# Fitting a minibinder to a Panacea domain-containing protein

A tryptophan on a helix is the landmark of this site on a Panacea domain-containing protein from Clostridia. Its broad indole ring and several nonpolar neighbors offer a hydrophobic surface, with charged residues nearby.

Target sequence: MYKVLDVARYIINYSNKHKQMITNLKLQKILYFVQADFLVNRGEPCFKESIEAWDFGPVVPDVYHEYKKYGSRALPYIKEYIDFRENIWDSKVRSYDENTISIKDREMINEMIDSCSKYSAGALVEITHNQSPWIESYKSGWNNVIENDKIREFFKR

The starting binder, a helical protein of 75 residues: FMTLAEFIAEFRKKLEELKEKGNPSFADVENLKRIIRIMQVYMEQYGSDPAELSEARRLLEEFKELYRKIRRKLQ

Folding the sequences together gives this model.
Amino acid sequence: MYKVLDVARYIINYSNKHKQMITNLKLQKILYFVQADFLVNRGEPCFKESIEAWDFGPVVPDVYHEYKKYGSRALPYIKEYIDFRENIWDSKVRSYDENTISIKDREMINEMIDSCSKYSAGALVEITHNQSPWIESYKSGWNNVIENDKIREFFKR
Amino acid sequence: FMTLAEFIAEFRKKLEELKEKGNPSFADVENLKRIIRIMQVYMEQYGSDPAELSEARRLLEEFKELYRKIRRKLQ
Repeated sequence: MYKVLDVARYIINYSNKHKQMITNLKLQKILYFVQADFLVNRGEPCFKESIEAWDFGPVVPDVYHEYKKYGSRALPYIKEYIDFRENIWDSKVRSYDENTISIKDREMINEMIDSCSKYSAGALVEITHNQSPWIESYKSGWNNVIENDKIREFFKR
Repeated sequence: FMTLAEFIAEFRKKLEELKEKGNPSFADVENLKRIIRIMQVYMEQYGSDPAELSEARRLLEEFKELYRKIRRKLQ
């Protein structure tokens, strides 16, 4: 399992390298579909952080807040980031390294990014709004967790 | 995670702690370089309020001055 921010940076940088527009909203949908793909085809989640049912579909809150300063604008290629530790004094600046994601896992994630690139962020939101994991978890005014078991069951076959 | 205001407060406490430490070492030099780098990237990626950024820049300069002082002392 990866830290979700490592997966997010990989998705952003792959998208930028392949001239596929990536926004915070689209990033959230891609993370959701990547997690679903891992749950079904690897029997385990890609990342351990929870996915929540928000008004505009599934969201990983830590990733949303990391990139919210961009609003609806395209996310830039990420050259550096802070590897935050519980004690901030143990934190350090790291250069982006795609090898944080294994080659086997990259192939799986790349296919999902390319598949999602064919859709607008709004189209992906619409798709998730019509699927049971979001429908069964969503409640207006709440940020309910979308359980991994609900995700696996829906995408299984 | 941490607001810029919280960041400034934490790093100001750390600066005072480091100023009061006796017998500086090469490890202190390396630690200050790392802290300075964290501050620079944090301000760049998470700073938005001009007043908070101005205060953070002043704090950053204080860390850089301490770094230079210790480096000269160890030469």

All structures and binding outcomes described here come from computation, and none has been measured. Each variant is built on and compared with the reference, the best design so far. Mutations always refer to the binder.

## Helix 2 and the target's strands

Initially, the binder's helix 1 lies against target Ile88 and Trp89, while helix 2 reaches from Trp89 across the strand residues Val93, Ile82 and Glu80.

M2V+R34M+Y46F comes out far behind the starting design in the prediction. In the reference, binder Met2 touches target Ile88, binder Arg34 hydrogen-bonds to the target backbone at Trp89 and Ser91, and binder Tyr46 hydrogen-bonds to target Glu66. Removing those polar groups may be costly, but the variant has no reliable bound structure to inspect.

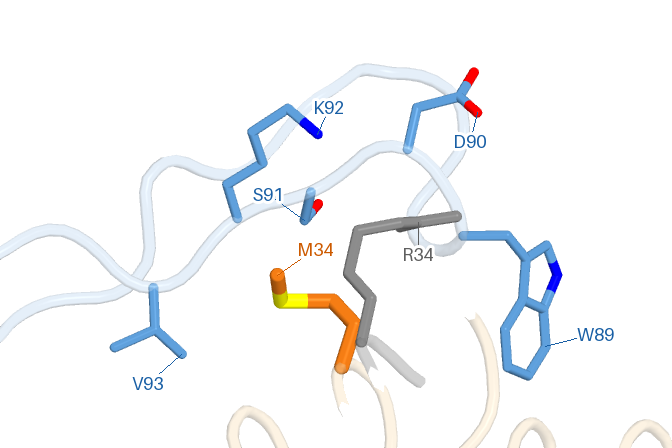
R34M near target Trp89, Ser91 and Lys92, with the old side chain gray, the new one orange and target residues blue. Throughout, dashed lines are the polar contacts of just the one model drawn; some don't hold up in repeat predictions, and the text doesn't count them.

R37N+V41M+Y42W also falls far behind. The original residues form a salt bridge to target Glu80 and cover target Ile82, Phe84 and Val93. Asparagine lacks the charge, and the larger side chains may crowd this patch, although the binder cannot be placed confidently enough to tell.

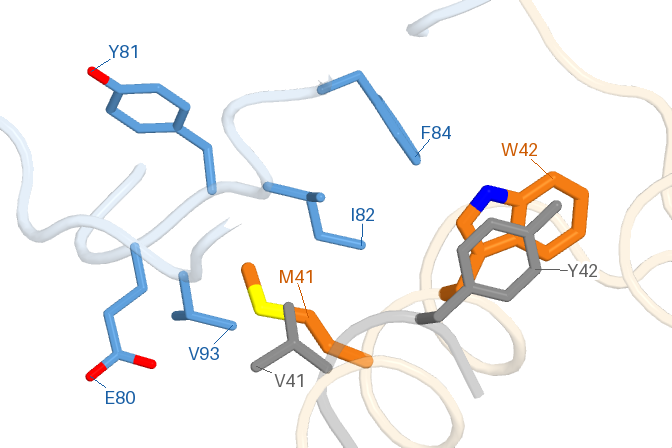
V41M and Y42W beside target Ile82, Phe84 and Val93.

R37K comes out ahead in the prediction and becomes the reference. Like arginine, lysine pairs its charge with target Glu80 and rests against target Val93. Elsewhere, binder Gln45 loses a backbone hydrogen bond to target Lys69, so the contacts do not explain the gain.

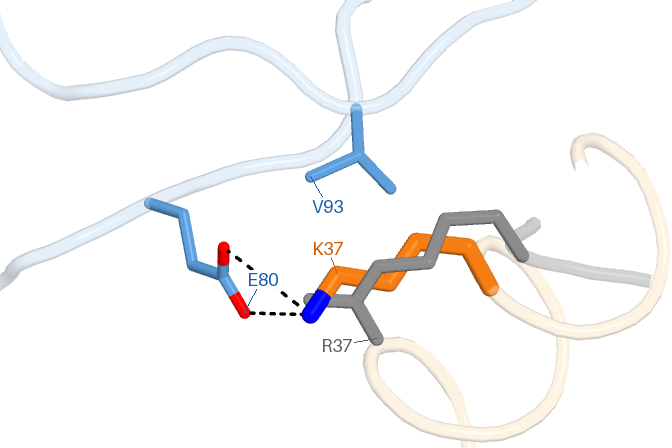
R37K with target Glu80 and Val93.

## Around target Lys69

F1S+I8A+G47P finishes behind. Neither binder Phe1 nor Ile8 has a steady partner in this reference; the new serine only grazes target His65, and the alanine makes no lasting contact. Proline trades the glycine's backbone hydrogen bond to target Lys69 for packing against target Arg73. Binder Glu44 also loses its bond to that lysine, and packing shifts along helix 2, suggesting that the rigid proline may disturb the helix end.

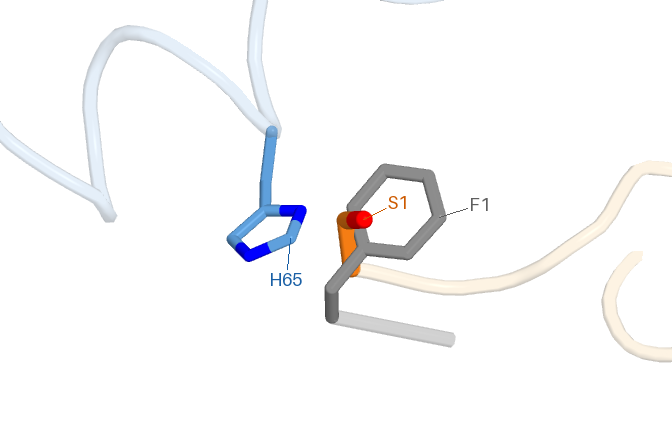
F1S with target His65.

K14A+M43I+Y46N moves ahead, and all three mutations are carried forward. Alanine touches target Ile88 as well as Trp89, while isoleucine gives up the methionine's faint contact with target Lys69. Binder Asn46 hydrogen-bonds to that lysine, replacing the tyrosine's contacts with target Glu66 and Phe84. Other packing rearranges, with binder Asn31 now meeting target Trp89. The new bond or a closer hydrophobic fit could contribute, but their effects cannot be separated.

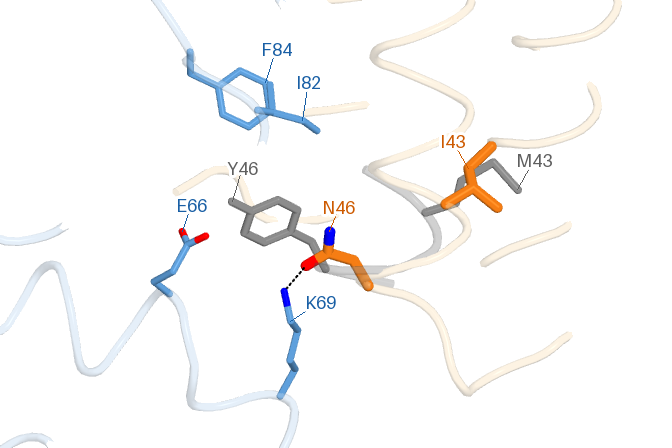
Y46N and M43I among target Glu66, Lys69, Ile82 and Phe84.

The prediction puts Q45N+E61Q behind the new reference. Binder position 61 has no steady target contact with either residue. Binder Asn45 keeps the backbone bond to target Lys69 that Gln45 makes in this reference, but loses the bond to the backbone of target Glu80. The neighboring binder Asn46 loses its own bond to target Lys69.

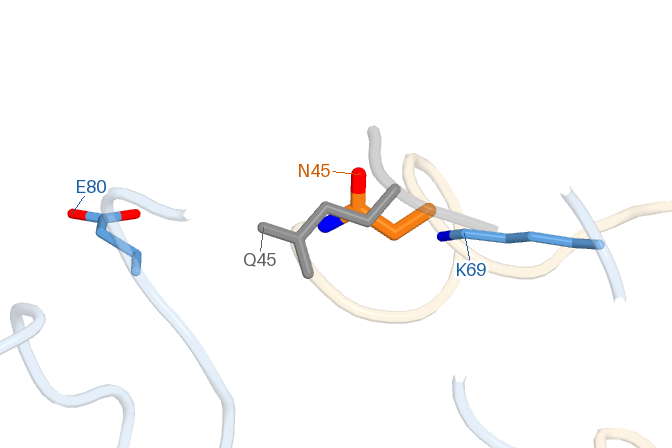
Q45N with target Lys69 and Glu80.

## The hydrophobic center and its polar rim

A14L+I38F+Y42I lands far behind, with no dependable placement on the target. In the reference, binder Ala14 meets target Ile88 and Trp89, binder Ile38 nestles among target Ile82, Ser91, Lys92 and Val93, and binder Tyr42 covers target Ile82 and Phe84. All the replacements are hydrophobic, which suggests that shape matters here too.

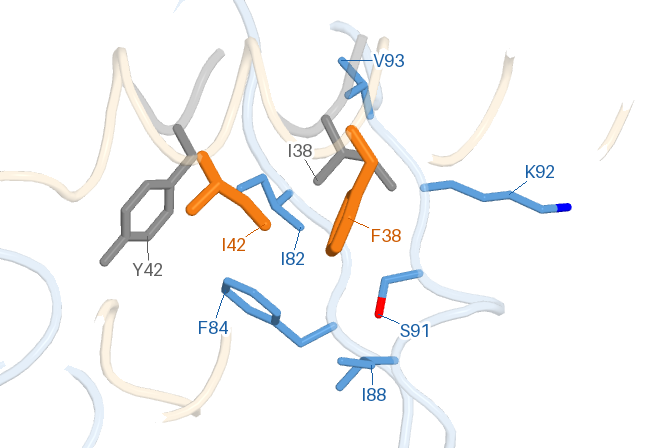
I38F and Y42I with target Ile82, Phe84, Ser91, Lys92 and Val93.

Q45N alone comes out behind. The bonds from binder position 45 to target Glu80 and from binder Asn46 to target Lys69 disappear again. With the mutation isolated, the likely explanation is reach: asparagine carries the same amide as glutamine on a chain one carbon shorter.

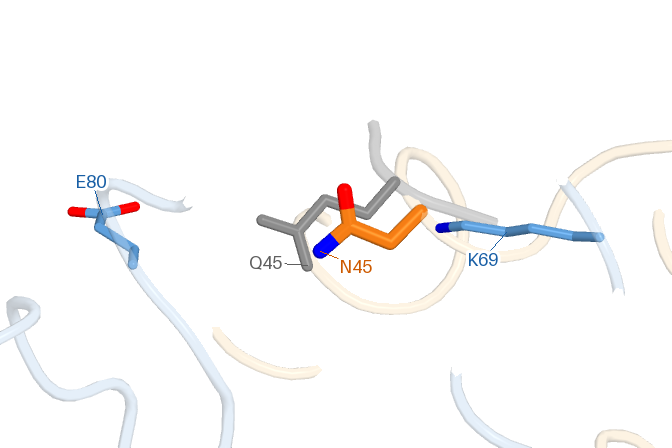
Q45N beside target Glu80 and Lys69.

L18M+Q45N+K73I likewise trails the reference. Methionine lies against target Trp89, which leucine only brushes, and binder position 73 stays out of the interface. The same hydrogen bonds are lost, so the extra packing apparently cannot offset the shorter amide.

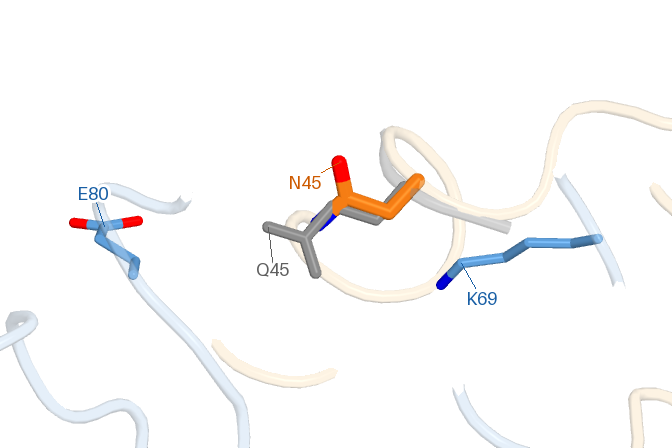
The Q45N site, with target Lys69 and Glu80 drawn.

With A14V+V41F+Y42V, the design drops far behind, and its bound arrangement is uncertain. It adds bulk where binder Ala14 meets target Ile88 and Trp89 and where binder Val41 meets target Ile82 and Val93, while removing the ring over target Phe84. Crowding and lost coverage are both plausible causes.

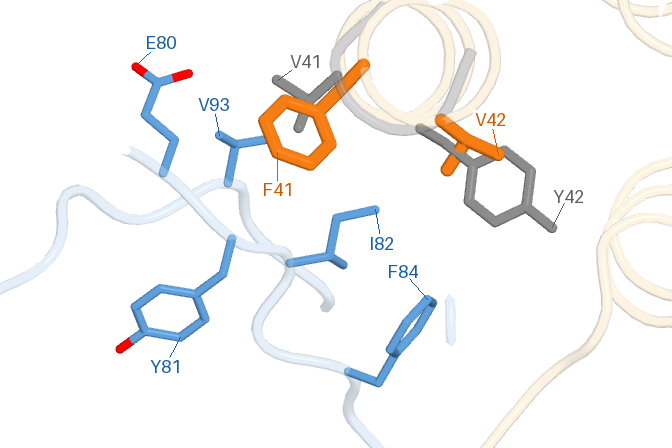
V41F and Y42V near target Ile82, Phe84 and Val93.

## Target Trp89 and the binder's amino terminus

N31D comes out behind in the prediction. Both side chains rest against target Trp89, so the contacts show no cause. One possibility is that a charged carboxylate pays more than a neutral amide for shedding water beside the ring.

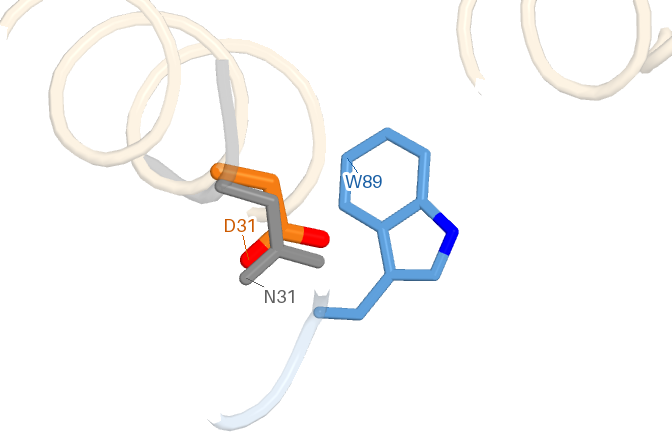
N31D with target Trp89.

F1I+E17D+R34L ends up far behind. Isoleucine preserves the contacts that binder Phe1 now makes with target His65 and Glu66, while aspartate loses a glancing touch on target Trp89. Leucine gives up everything binder Arg34 supplies: hydrogen bonds to the target backbone at Trp89 and Ser91, and packing against Lys92. That loss is the likeliest cause and fits the earlier variant containing R34M, though neither isolates it.

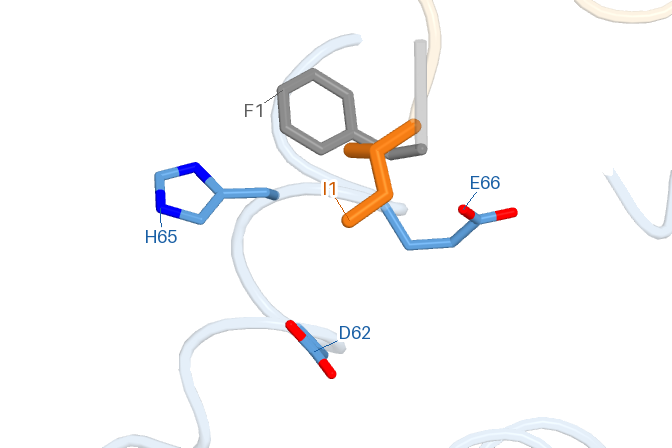
F1I near target Asp62, His65 and Glu66.

F1S+F11V pulls ahead and becomes the reference. Serine keeps contact with target Glu66 but leaves His65, and valine only skims target Ile88, where phenylalanine covered both it and Phe84. In exchange, binder Phe7 reaches target Phe84, binder Ile35 meets target Ile88 as binder Ala14 leaves it, and binder Glu17 hydrogen-bonds to target Trp89. Smaller side chains may let the helices settle differently. F1S also appeared in a variant that fell behind, so it cannot simply be credited.

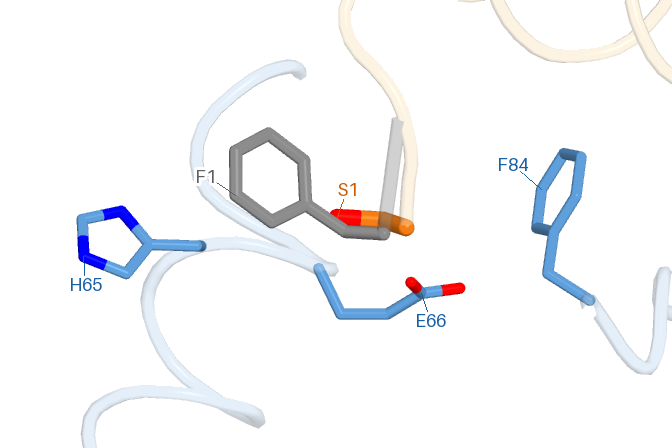
F1S with target His65, Glu66 and Phe84.

L18R comes out about level and is not kept. Arginine lies against target Trp89 as leucine now does, and binder Phe7 adds contact with target Ile88. Arginine's long carbon chain may stand in for leucine's nonpolar surface.

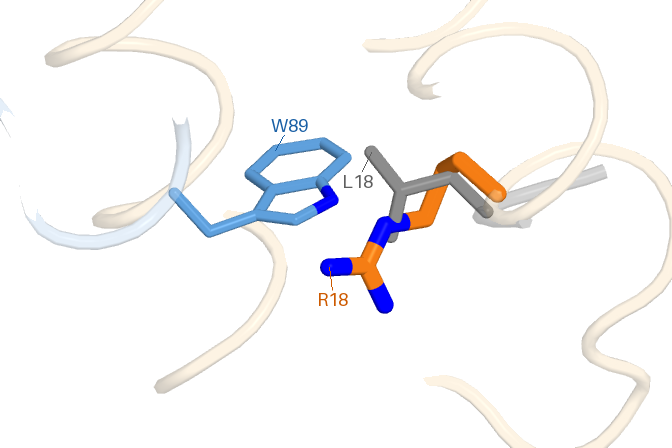
L18R beside target Trp89.

## Around target Phe84 and Glu66

The prediction places V11F+Y42M far behind. The restored phenylalanine contacts target Ile88, while methionine holds target Ile82 but loses Phe84. Hydrogen bonds from binder Glu17 to target Trp89 and from binder Asn46 to target Lys69 also vanish. Since earlier references accommodate Phe11, losing the tyrosine is the stronger suspect.

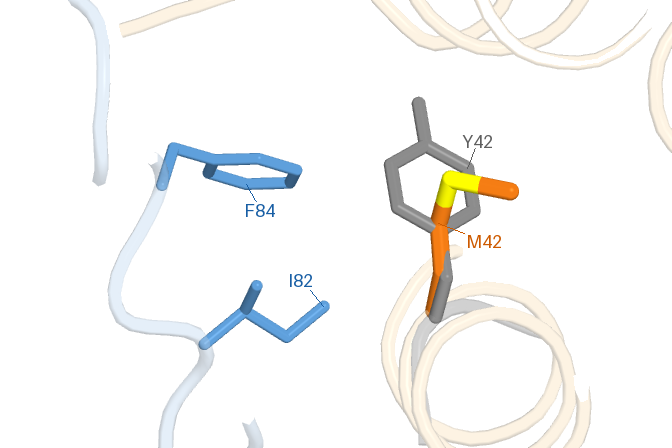
Y42M with target Ile82 and Phe84.

S1A runs roughly even with the reference, so serine stays. Alanine keeps the contact with target Glu66 and adds a backbone hydrogen bond to it. A bond at a potentially mobile chain end may be worth little.

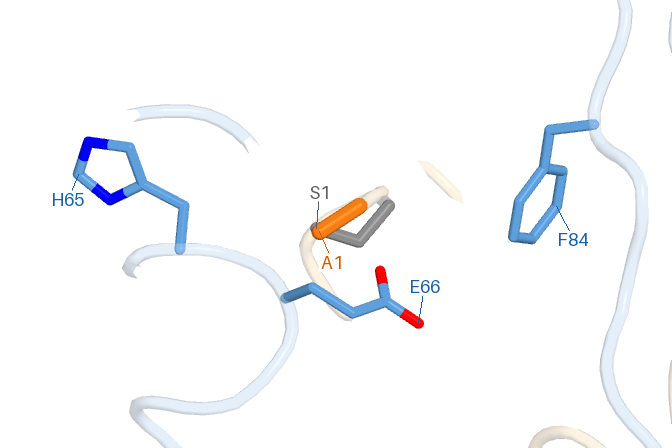
S1A near target His65, Glu66 and Phe84.

## The whole interface

The best design carries F1S+F11V+K14A+R37K+M43I+Y46N. It comes out far ahead of the start in the prediction, with a confidently modelled interface.

Final sequence: SMTLAEFIAEVRKALEELKEKGNPSFADVENLKRIIKIMQVYIEQNGSDPAELSEARRLLEEFKELYRKIRRKLQ

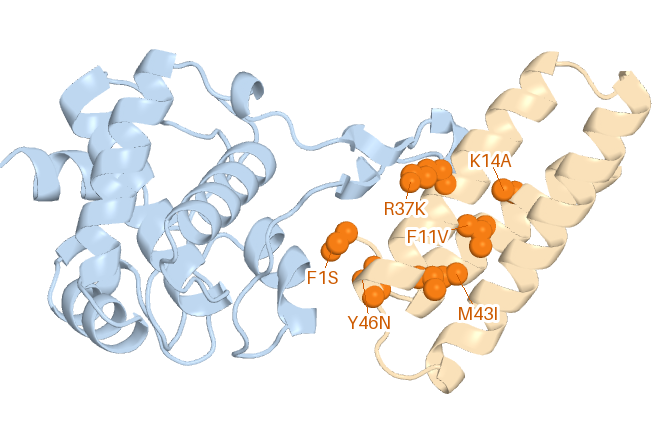
The final complex, with the target pale blue, the binder pale orange and side chains that differ from the start as orange spheres.

The predictions favor a closely fitted center on helix 2, with binder Ile38, Val41 and aromatic Tyr42 covering the patch around target Ile82, Phe84 and Val93. Around target Trp89, they favor a small binder Ala14, a neutral Asn31, a nonpolar Ile35 and a hydrogen-bonding Glu17, with either leucine or arginine at 18. Of these preferences, only those at 18 and 31 rest on single mutations.

The favored polar anchors are binder Arg34 for the backbone of target Trp89, binder Lys37 for the charge of target Glu80, binder Gln45 for that residue's backbone, and binder Asn46 for target Lys69. Small residues at binder positions 1 and 11 do well together.

The predictions argue against shortening binder Gln45 or placing aspartate at 31. On the less direct evidence of combined mutations, they also discourage replacing binder Arg34 or Tyr42, enlarging positions 38 and 41, or putting proline at 47.